Engineer: The target is an integrase from Burkholderiaceae, possibly a single domain of it: MHIKRAKTLKPAQIRHLLRVTEATSRHPERDALVLLLGFTCGMRISEIARIEVADVLQPSGLIREEVSLRAAITKGCRQRCVYLSHPKALAALNRYIEWRWKRSKGTAMDRQKWRGLMPQTSLILTHKGSRYELSVKRRTNDSGEQVEYLAADSLQSYVTGLYRAAGLGKGYSSHSGRRTFASRLLAQGHSIETVQILLGHAHLDHVSPYLEVTEREFLEAIEGLEEMFATD

The starting binder is a nanobody, numbered sequentially along its chain: QVQLQESGGGLVQPGGSLRLSCAASGSIDSYDFVGWYRQAPGKQREPVAISIDEDLPSYAEPVKGRFTISRDNAQNKVYLQMNSLKPEDTAVYYCWLDAEGSEYPSWGQGTQVTVSS

A model of the two together, with the target as the first chain:
Amino acid sequence: MHIKRAKTLKPAQIRHLLRVTEATSRHPERDALVLLLGFTCGMRISEIARIEVADVLQPSGLIREEVSLRAAITKGCRQRCVYLSHPKALAALNRYIEWRWKRSKGTAMDRQKWRGLMPQTSLILTHKGSRYELSVKRRTNDSGEQVEYLAADSLQSYVTGLYRAAGLGKGYSSHSGRRTFASRLLAQGHSIETVQILLGHAHLDHVSPYLEVTEREFLEAIEGLEEMFATD
Amino acid sequence: QVQLQESGGGLVQPGGSLRLSCAASGSIDSYDFVGWYRQAPGKQREPVAISIDEDLPSYAEPVKGRFTISRDNAQNKVYLQMNSLKPEDTAVYYCWLDAEGSEYPSWGQGTQVTVSS
Repeated sequence: MHIKRAKTLKPAQIRHLLRVTEATSRHPERDALVLLLGFTCGMRISEIARIEVADVLQPSGLIREEVSLRAAITKGCRQRCVYLSHPKALAALNRYIEWRWKRSKGTAMDRQKWRGLMPQTSLILTHKGSRYELSVKRRTNDSGEQVEYLAADSLQSYVTGLYRAAGLGKGYSSHSGRRTFASRLLAQGHSIETVQILLGHAHLDHVSPYLEVTEREFLEAIEGLEEMFATD
Repeated sequence: QVQLQESGGGLVQPGGSLRLSCAASGSIDSYDFVGWYRQAPGKQREPVAISIDEDLPSYAEPVKGRFTISRDNAQNKVYLQMNSLKPEDTAVYYCWLDAEGSEYPSWGQGTQVTVSS
């Protein structure tokens, strides 16, 4: 069975999706944040499902601009970073953290550490306050062998439902955010090298000499995603 | 992970052309991103071309106007047409694909391209 890659969104479609989500979702703070993590950070759905409070917040409550996905979601694998610097993503994150606190979703008694959230909890919670579960999936490869991998099926289906609710069901899915992220950066004239690193396609040995300069460039690229939300 | 095999490399004179091919063990139409990297002797591996959509390819600055990435979804192949080759294009060329369900791109074994008189 062949599954076609998801469509990318134009600025008007992104604005429409966010507006409908914020107006009609039962959980607008969380759902807007999940969408923006895809559009402005290029995160895969499995990464969004795994990231924890301590990965995005310092103990002081300050938001980390550079978020290491290695520390959050995998062991002993290659590290990649995302850059949580777009103003809309930061605003959505702040609103969602306050919602978690006010609704006591994974909270501790000490408001002064991690803005009152338990640092080891998943950032993105279900409406019941639980993490989104990962599923073991099995498929047959081309040589007839069964292979297993972890998928965030529940969150993936939920996010695809957000697209459908905004009238973006045909060919749009939870994968559209990351693909739109890459497409918009290239359209703005960012180098293929920059975009490839932001997508996590670079090897670690390729990035070590440029790490400090590259971080500044990445932060500026993310902050400058103005075209993604431009009014027509 | 999908297995990839590059072919079409070889020795060519400056100004010549080569067409690299990458055969994938699975459907390439399902992949979010496909592309080519290269690594010259003593240098870091660098991106050459990326295809997000068939009508929106992007290229590294040194190869713009000379190289063209394309796909054949029916045959599960990715191509790199390389025209007006220069000695600076001498490198091992790697195909790569990024698919949901894998945290990292799949890489091929590489094919050598040598541009010299």

Where does it sit?

Analyst: Every structure and binding outcome here is computed, not measured. Binder I50 and I52 in CDR2 cover a largely nonpolar helical patch including target A182, L186 and I192. Acidic binder residues pair with target R5, R44, R178 and R179.

Engineer: Is predicted binding increased, decreased or unchanged by D53P/E103Q?

Analyst: Decreased. Proline removes the charge that pairs binder D53 with target R179, while binder E103 only grazes target T74. The variant has no reliable pose, so blaming the salt bridge is an inference.

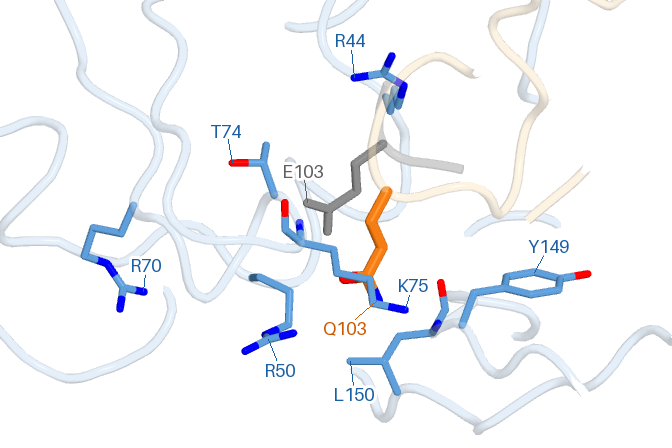
E103Q near target T74 and K75, with the old side chain gray, the new one orange and target residues blue. Dashes in these pictures mark polar contacts in a single prediction; the text goes by what most predictions agree on, which may be fewer bonds.

Engineer: After Y31E/I50T/E54Y, is the binder predicted to attach better?

Analyst: No, far less well. Beforehand, binder I50 rests against target I192, and target R5 pairs with binder E54 and brushes Y31. Losing nonpolar surface or that pairing could hurt, but the new placement is uncertain.

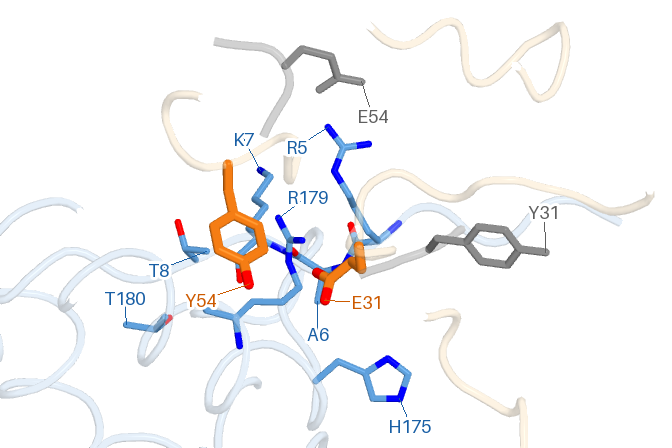
E54Y and Y31E overlaid on the earlier pose, near target R5 and R179.

Engineer: Does Y31L/E100K/Y104L give better predicted affinity than the best design so far?

Analyst: No, far poorer. Binder E100 originally touches target H175, and binder Y104 meets target C77 and R78. Lysine may suit this basic surface badly, though no dependable pose supports that.

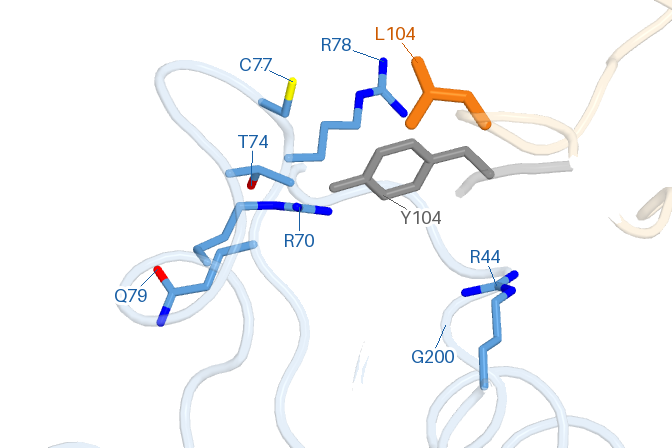
Y104L overlaid on the earlier pose, near target C77 and R78.

Engineer: Classify the predicted effect of Y31F/E100D on binding.

Analyst: Increased, and both are kept. The pose shifts. Binder residue 31 trades a glancing contact with target R5 for a backbone hydrogen bond to R179. The shorter binder D100 stays against target H175 and adds hydrogen bonds to it and S173. Neither substitution can be credited alone.

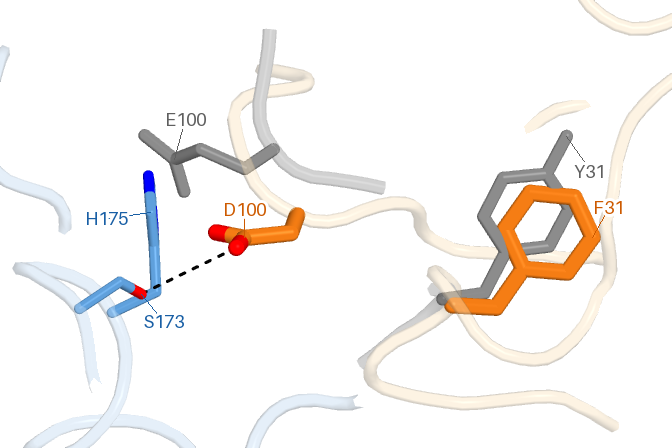
E100D and Y31F with target S173 and H175, the old binder overlaid on the new pose.

Engineer: Is attachment expected to be better after S58G/A99D/P105E?

Analyst: Yes, better, and all three carry forward. The pose moves again. Binder E105 hydrogen-bonds to target H203, where proline only skimmed H201. Binder G58 loosens contact with target L186, binder D99 just reaches target K75, and binder D29 regains contacts with target K4 and R5.

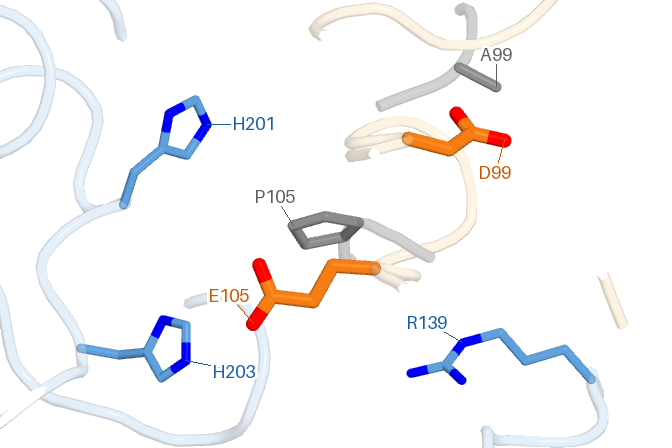
P105E and A99D near target R139, H201 and H203.

Engineer: Does D29Y/F33R/Y59W improve modelled affinity?

Analyst: No, it is far poorer, with no trustworthy pose. Binder D29 can no longer form its salt bridge with target R5, and binder F33, nestled against target R179, A182, L199 and H201, becomes positive. Either could be costly. Binder Y59 has little contact to lose.

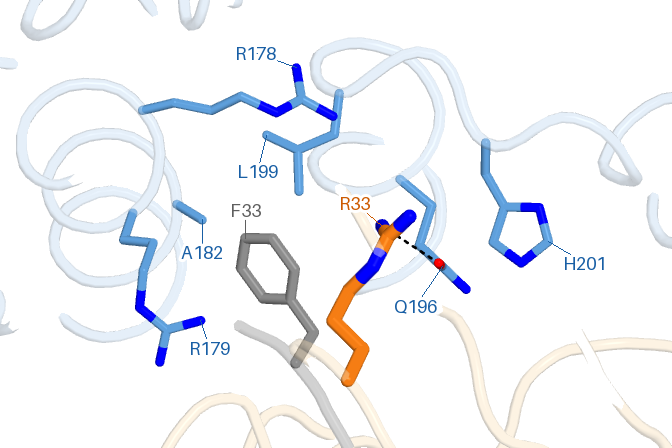
F33R among target R179, A182, L199 and H201.

Engineer: How does W96Q affect predicted binding?

Analyst: It is about unchanged, so tryptophan stays. Binder W96 leans on target H201, whereas glutamine finds no lasting partner. New hydrogen bonds elsewhere, to target H2 and H175, may compensate.

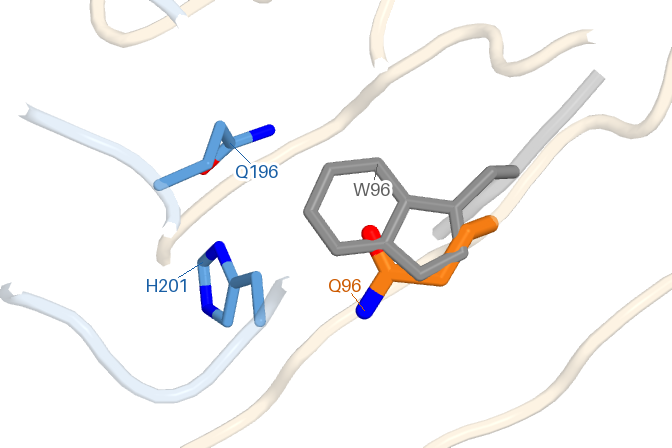
W96Q near target Q196 and H201.

Engineer: With D98Y, is the binder predicted to attach better?

Analyst: Yes, better, and it is kept. Binder residue 98 gives up a salt bridge to target K75 and a hydrogen bond to H201, and instead lies against H201 and L204. An aromatic ring seems to suit that surface. Binder Y37 and W96 also gain contact with target H206.

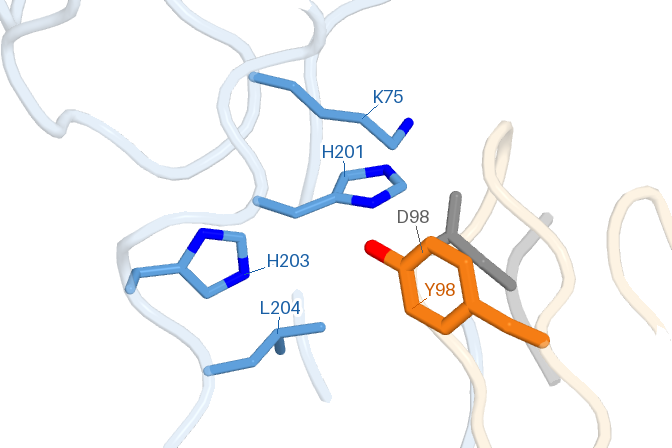
D98Y near target K75, H201 and L204.

Engineer: Does D29E give better computed affinity?

Analyst: No, poorer. Binder E29 retains the backbone hydrogen bonds to target R5 but loses packing on K4 and salt bridges to both. The charge is identical, so the extra methylene probably misplaces the carboxylate.

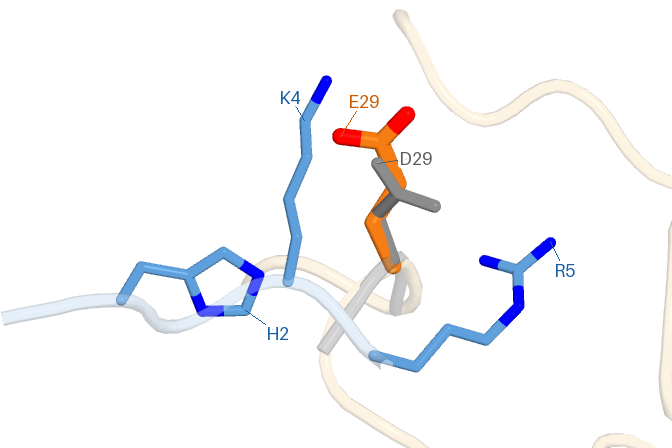
D29E near target H2, K4 and R5.

Engineer: Classify what I50K does to predicted binding.

Analyst: Greatly decreased. Binder I50 touches target L186 and I192. Lysine keeps I192 and hydrogen-bonds to target Q196, while binder Y37 loses its bonds to target Q196 and H206. A charge probably fits this nonpolar patch poorly and may compete with the tyrosine.

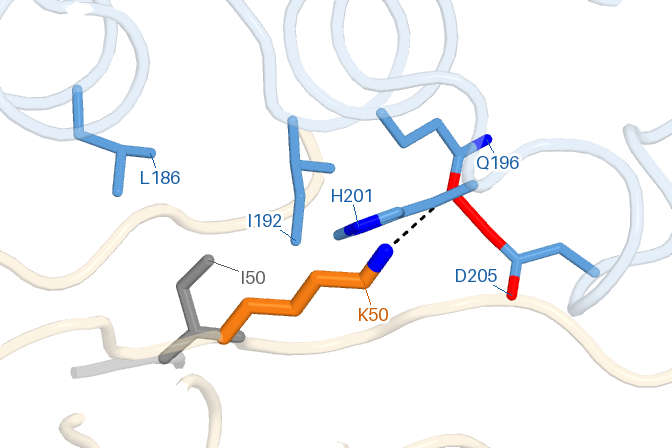
I50K near target L186, I192 and Q196.

Engineer: After E105R, is attachment expected to improve?

Analyst: No, it worsens. Binder residue 105 exchanges a hydrogen bond to target H206 for a salt bridge with D205, and binder Y37 also loses that histidine. The new pairing apparently fails to repay those losses.

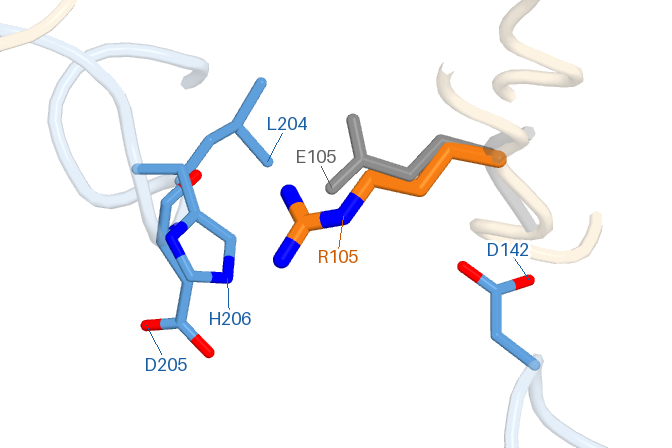
E105R near target D205 and H206.

Engineer: Does D29S/I52T give better predicted affinity than the best design so far?

Analyst: No, far poorer. Binder S29 loses the salt bridges to target K4 and R5. Binder T52 hardly reaches target L186, where isoleucine covers A182, S183 and L186. Both losses plausibly contribute.

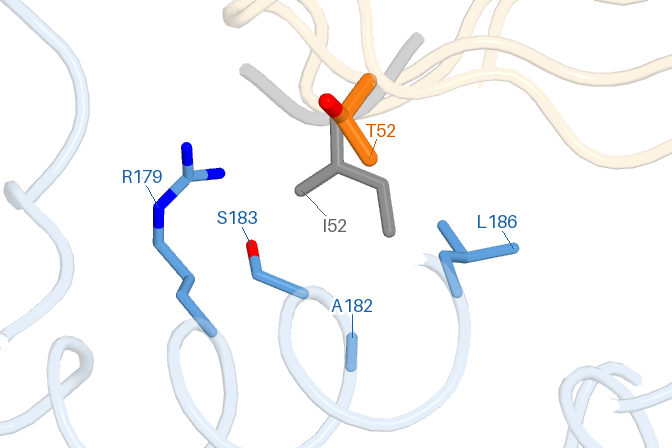
I52T near target A182, S183 and L186.

Engineer: Does S30G/I52Q/G58T raise, lower or preserve computed binding?

Analyst: It lowers it greatly. Binder S30 and G58 make only glancing contacts, so suspicion falls on polar glutamine replacing binder I52 against the target helix. Without a credible pose, that remains tentative.

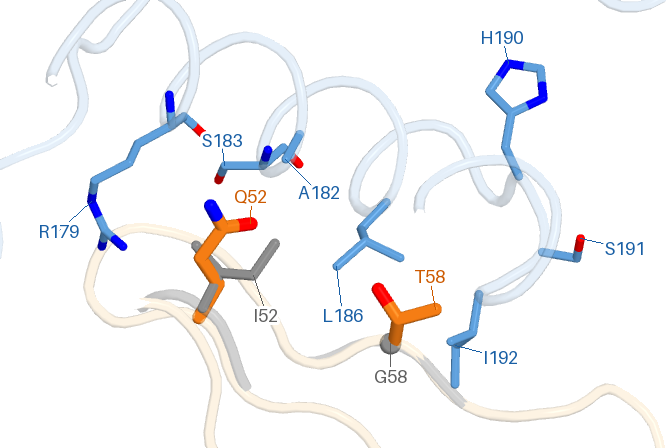
I52Q and G58T overlaid on the earlier pose, near target A182, L186 and I192.

Engineer: Is the binder modelled to attach better with I52F/D100T/G101A?

Analyst: No, less well. Binder F52 still covers the helix but loses backbone hydrogen bonds to target R5 and R179. Binder T100 lacks the salt bridges that aspartate by now makes with target R44 and R178. Binder A101 trades a backbone bond to target K75 for contact with H175. No single cause is isolated.

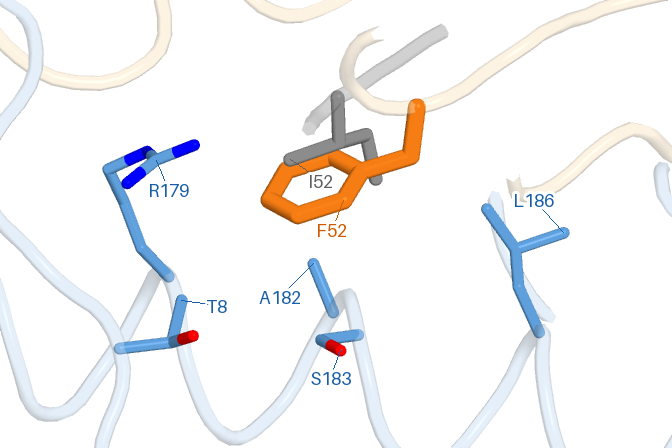
I52F near target T8, R179 and L186.

Engineer: Does Y104F give better predicted affinity?

Analyst: No, about equal, so tyrosine stays. Binder Y104 lies against target N141 and D142, while phenylalanine makes no persistent contact, suggesting that this packing contributes little.

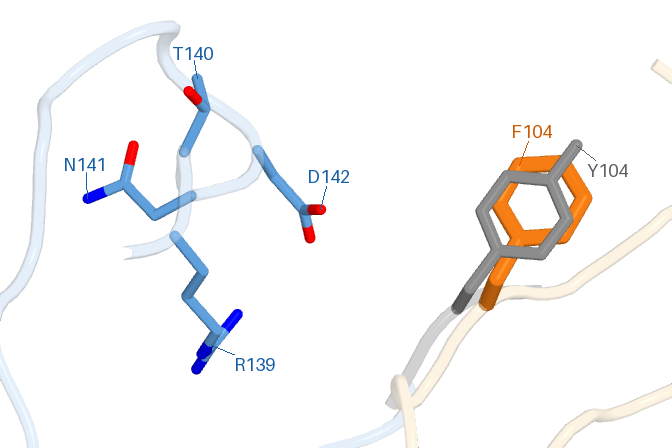
Y104F near target N141 and D142.

Engineer: Classify the modelled effect of L56I/D100N/S106R on binding.

Analyst: Greatly decreased. Binder I56 settles closer to target S183 and L186, and binder R106 gains a salt bridge with target D142. However, neutral binder N100 loses the salt bridges to target R44 and R178, though it hydrogen-bonds to the latter. The missing charge may outweigh the gains.

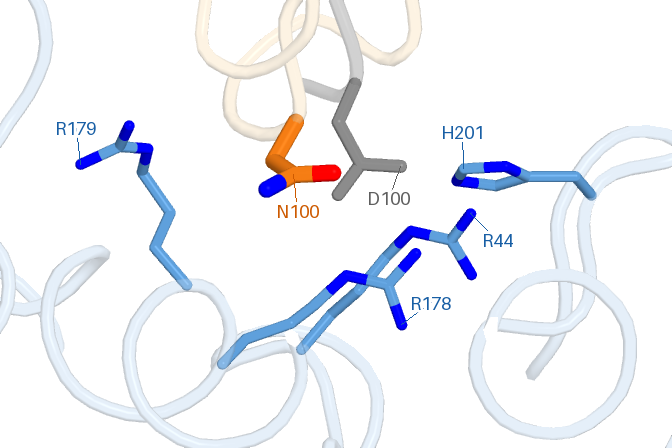
D100N near target R44, R178 and H201.

Engineer: After D53S/E105P, is the binder predicted to attach better?

Analyst: No, far less well. Binder S53 loses aspartate's hydrogen bond and packing with target T8. Binder P105 cannot make glutamate's bond to target H206, which binder Y37 also loses. Removing two acids near a basic surface may add to the cost.

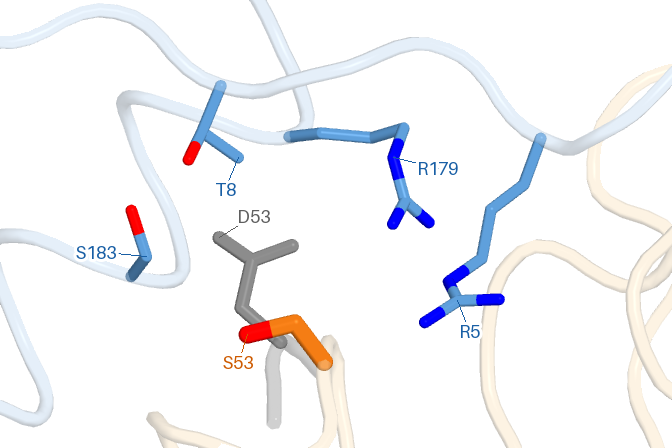
D53S near target R5, T8 and R179.

Engineer: Which design is best overall?

Analyst: The one carrying Y31F/S58G/D98Y/A99D/E100D/P105E: QVQLQESGGGLVQPGGSLRLSCAASGSIDSFDFVGWYRQAPGKQREPVAISIDEDLPGYAEPVKGRFTISRDNAQNKVYLQMNSLKPEDTAVYYCWLYDDGSEYESWGQGTQVTVSS

Its predicted binding is far better than the starting binder's, with moderate confidence in the interface.

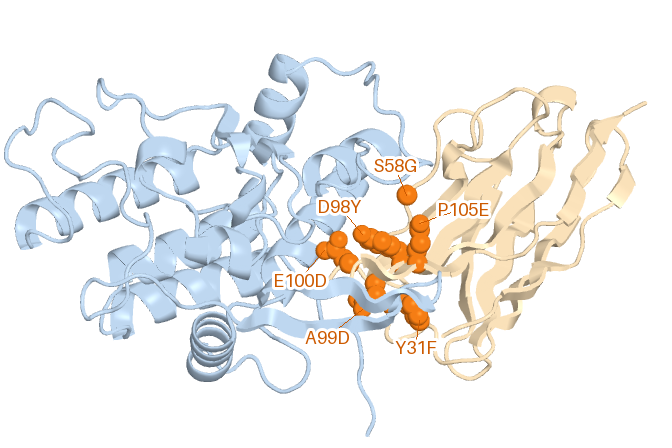
The final complex, with the target pale blue, the binder pale orange and substituted side chains as orange spheres.

Engineer: What does this target want from a binder?

Analyst: The predictions favor well-placed acids around a nonpolar center. Single substitutions support binder aspartate at 29 for target K4 and R5, isoleucine at 50 for target L186 and I192, tyrosine at 98 for target H201 and L204, and glutamate at 105 for target H206. Combined substitutions suggest, less firmly, binder isoleucine at 52 against the helix, aspartate at 53 for target T8, and aspartate at 100 for target R44 and R178. Binder positions 96 and 104 tolerate the single changes tried. The predictions disfavor lengthening the acid at 29, placing positive charge at 50 or 105, and probably making 52 polar or removing the acid at 100.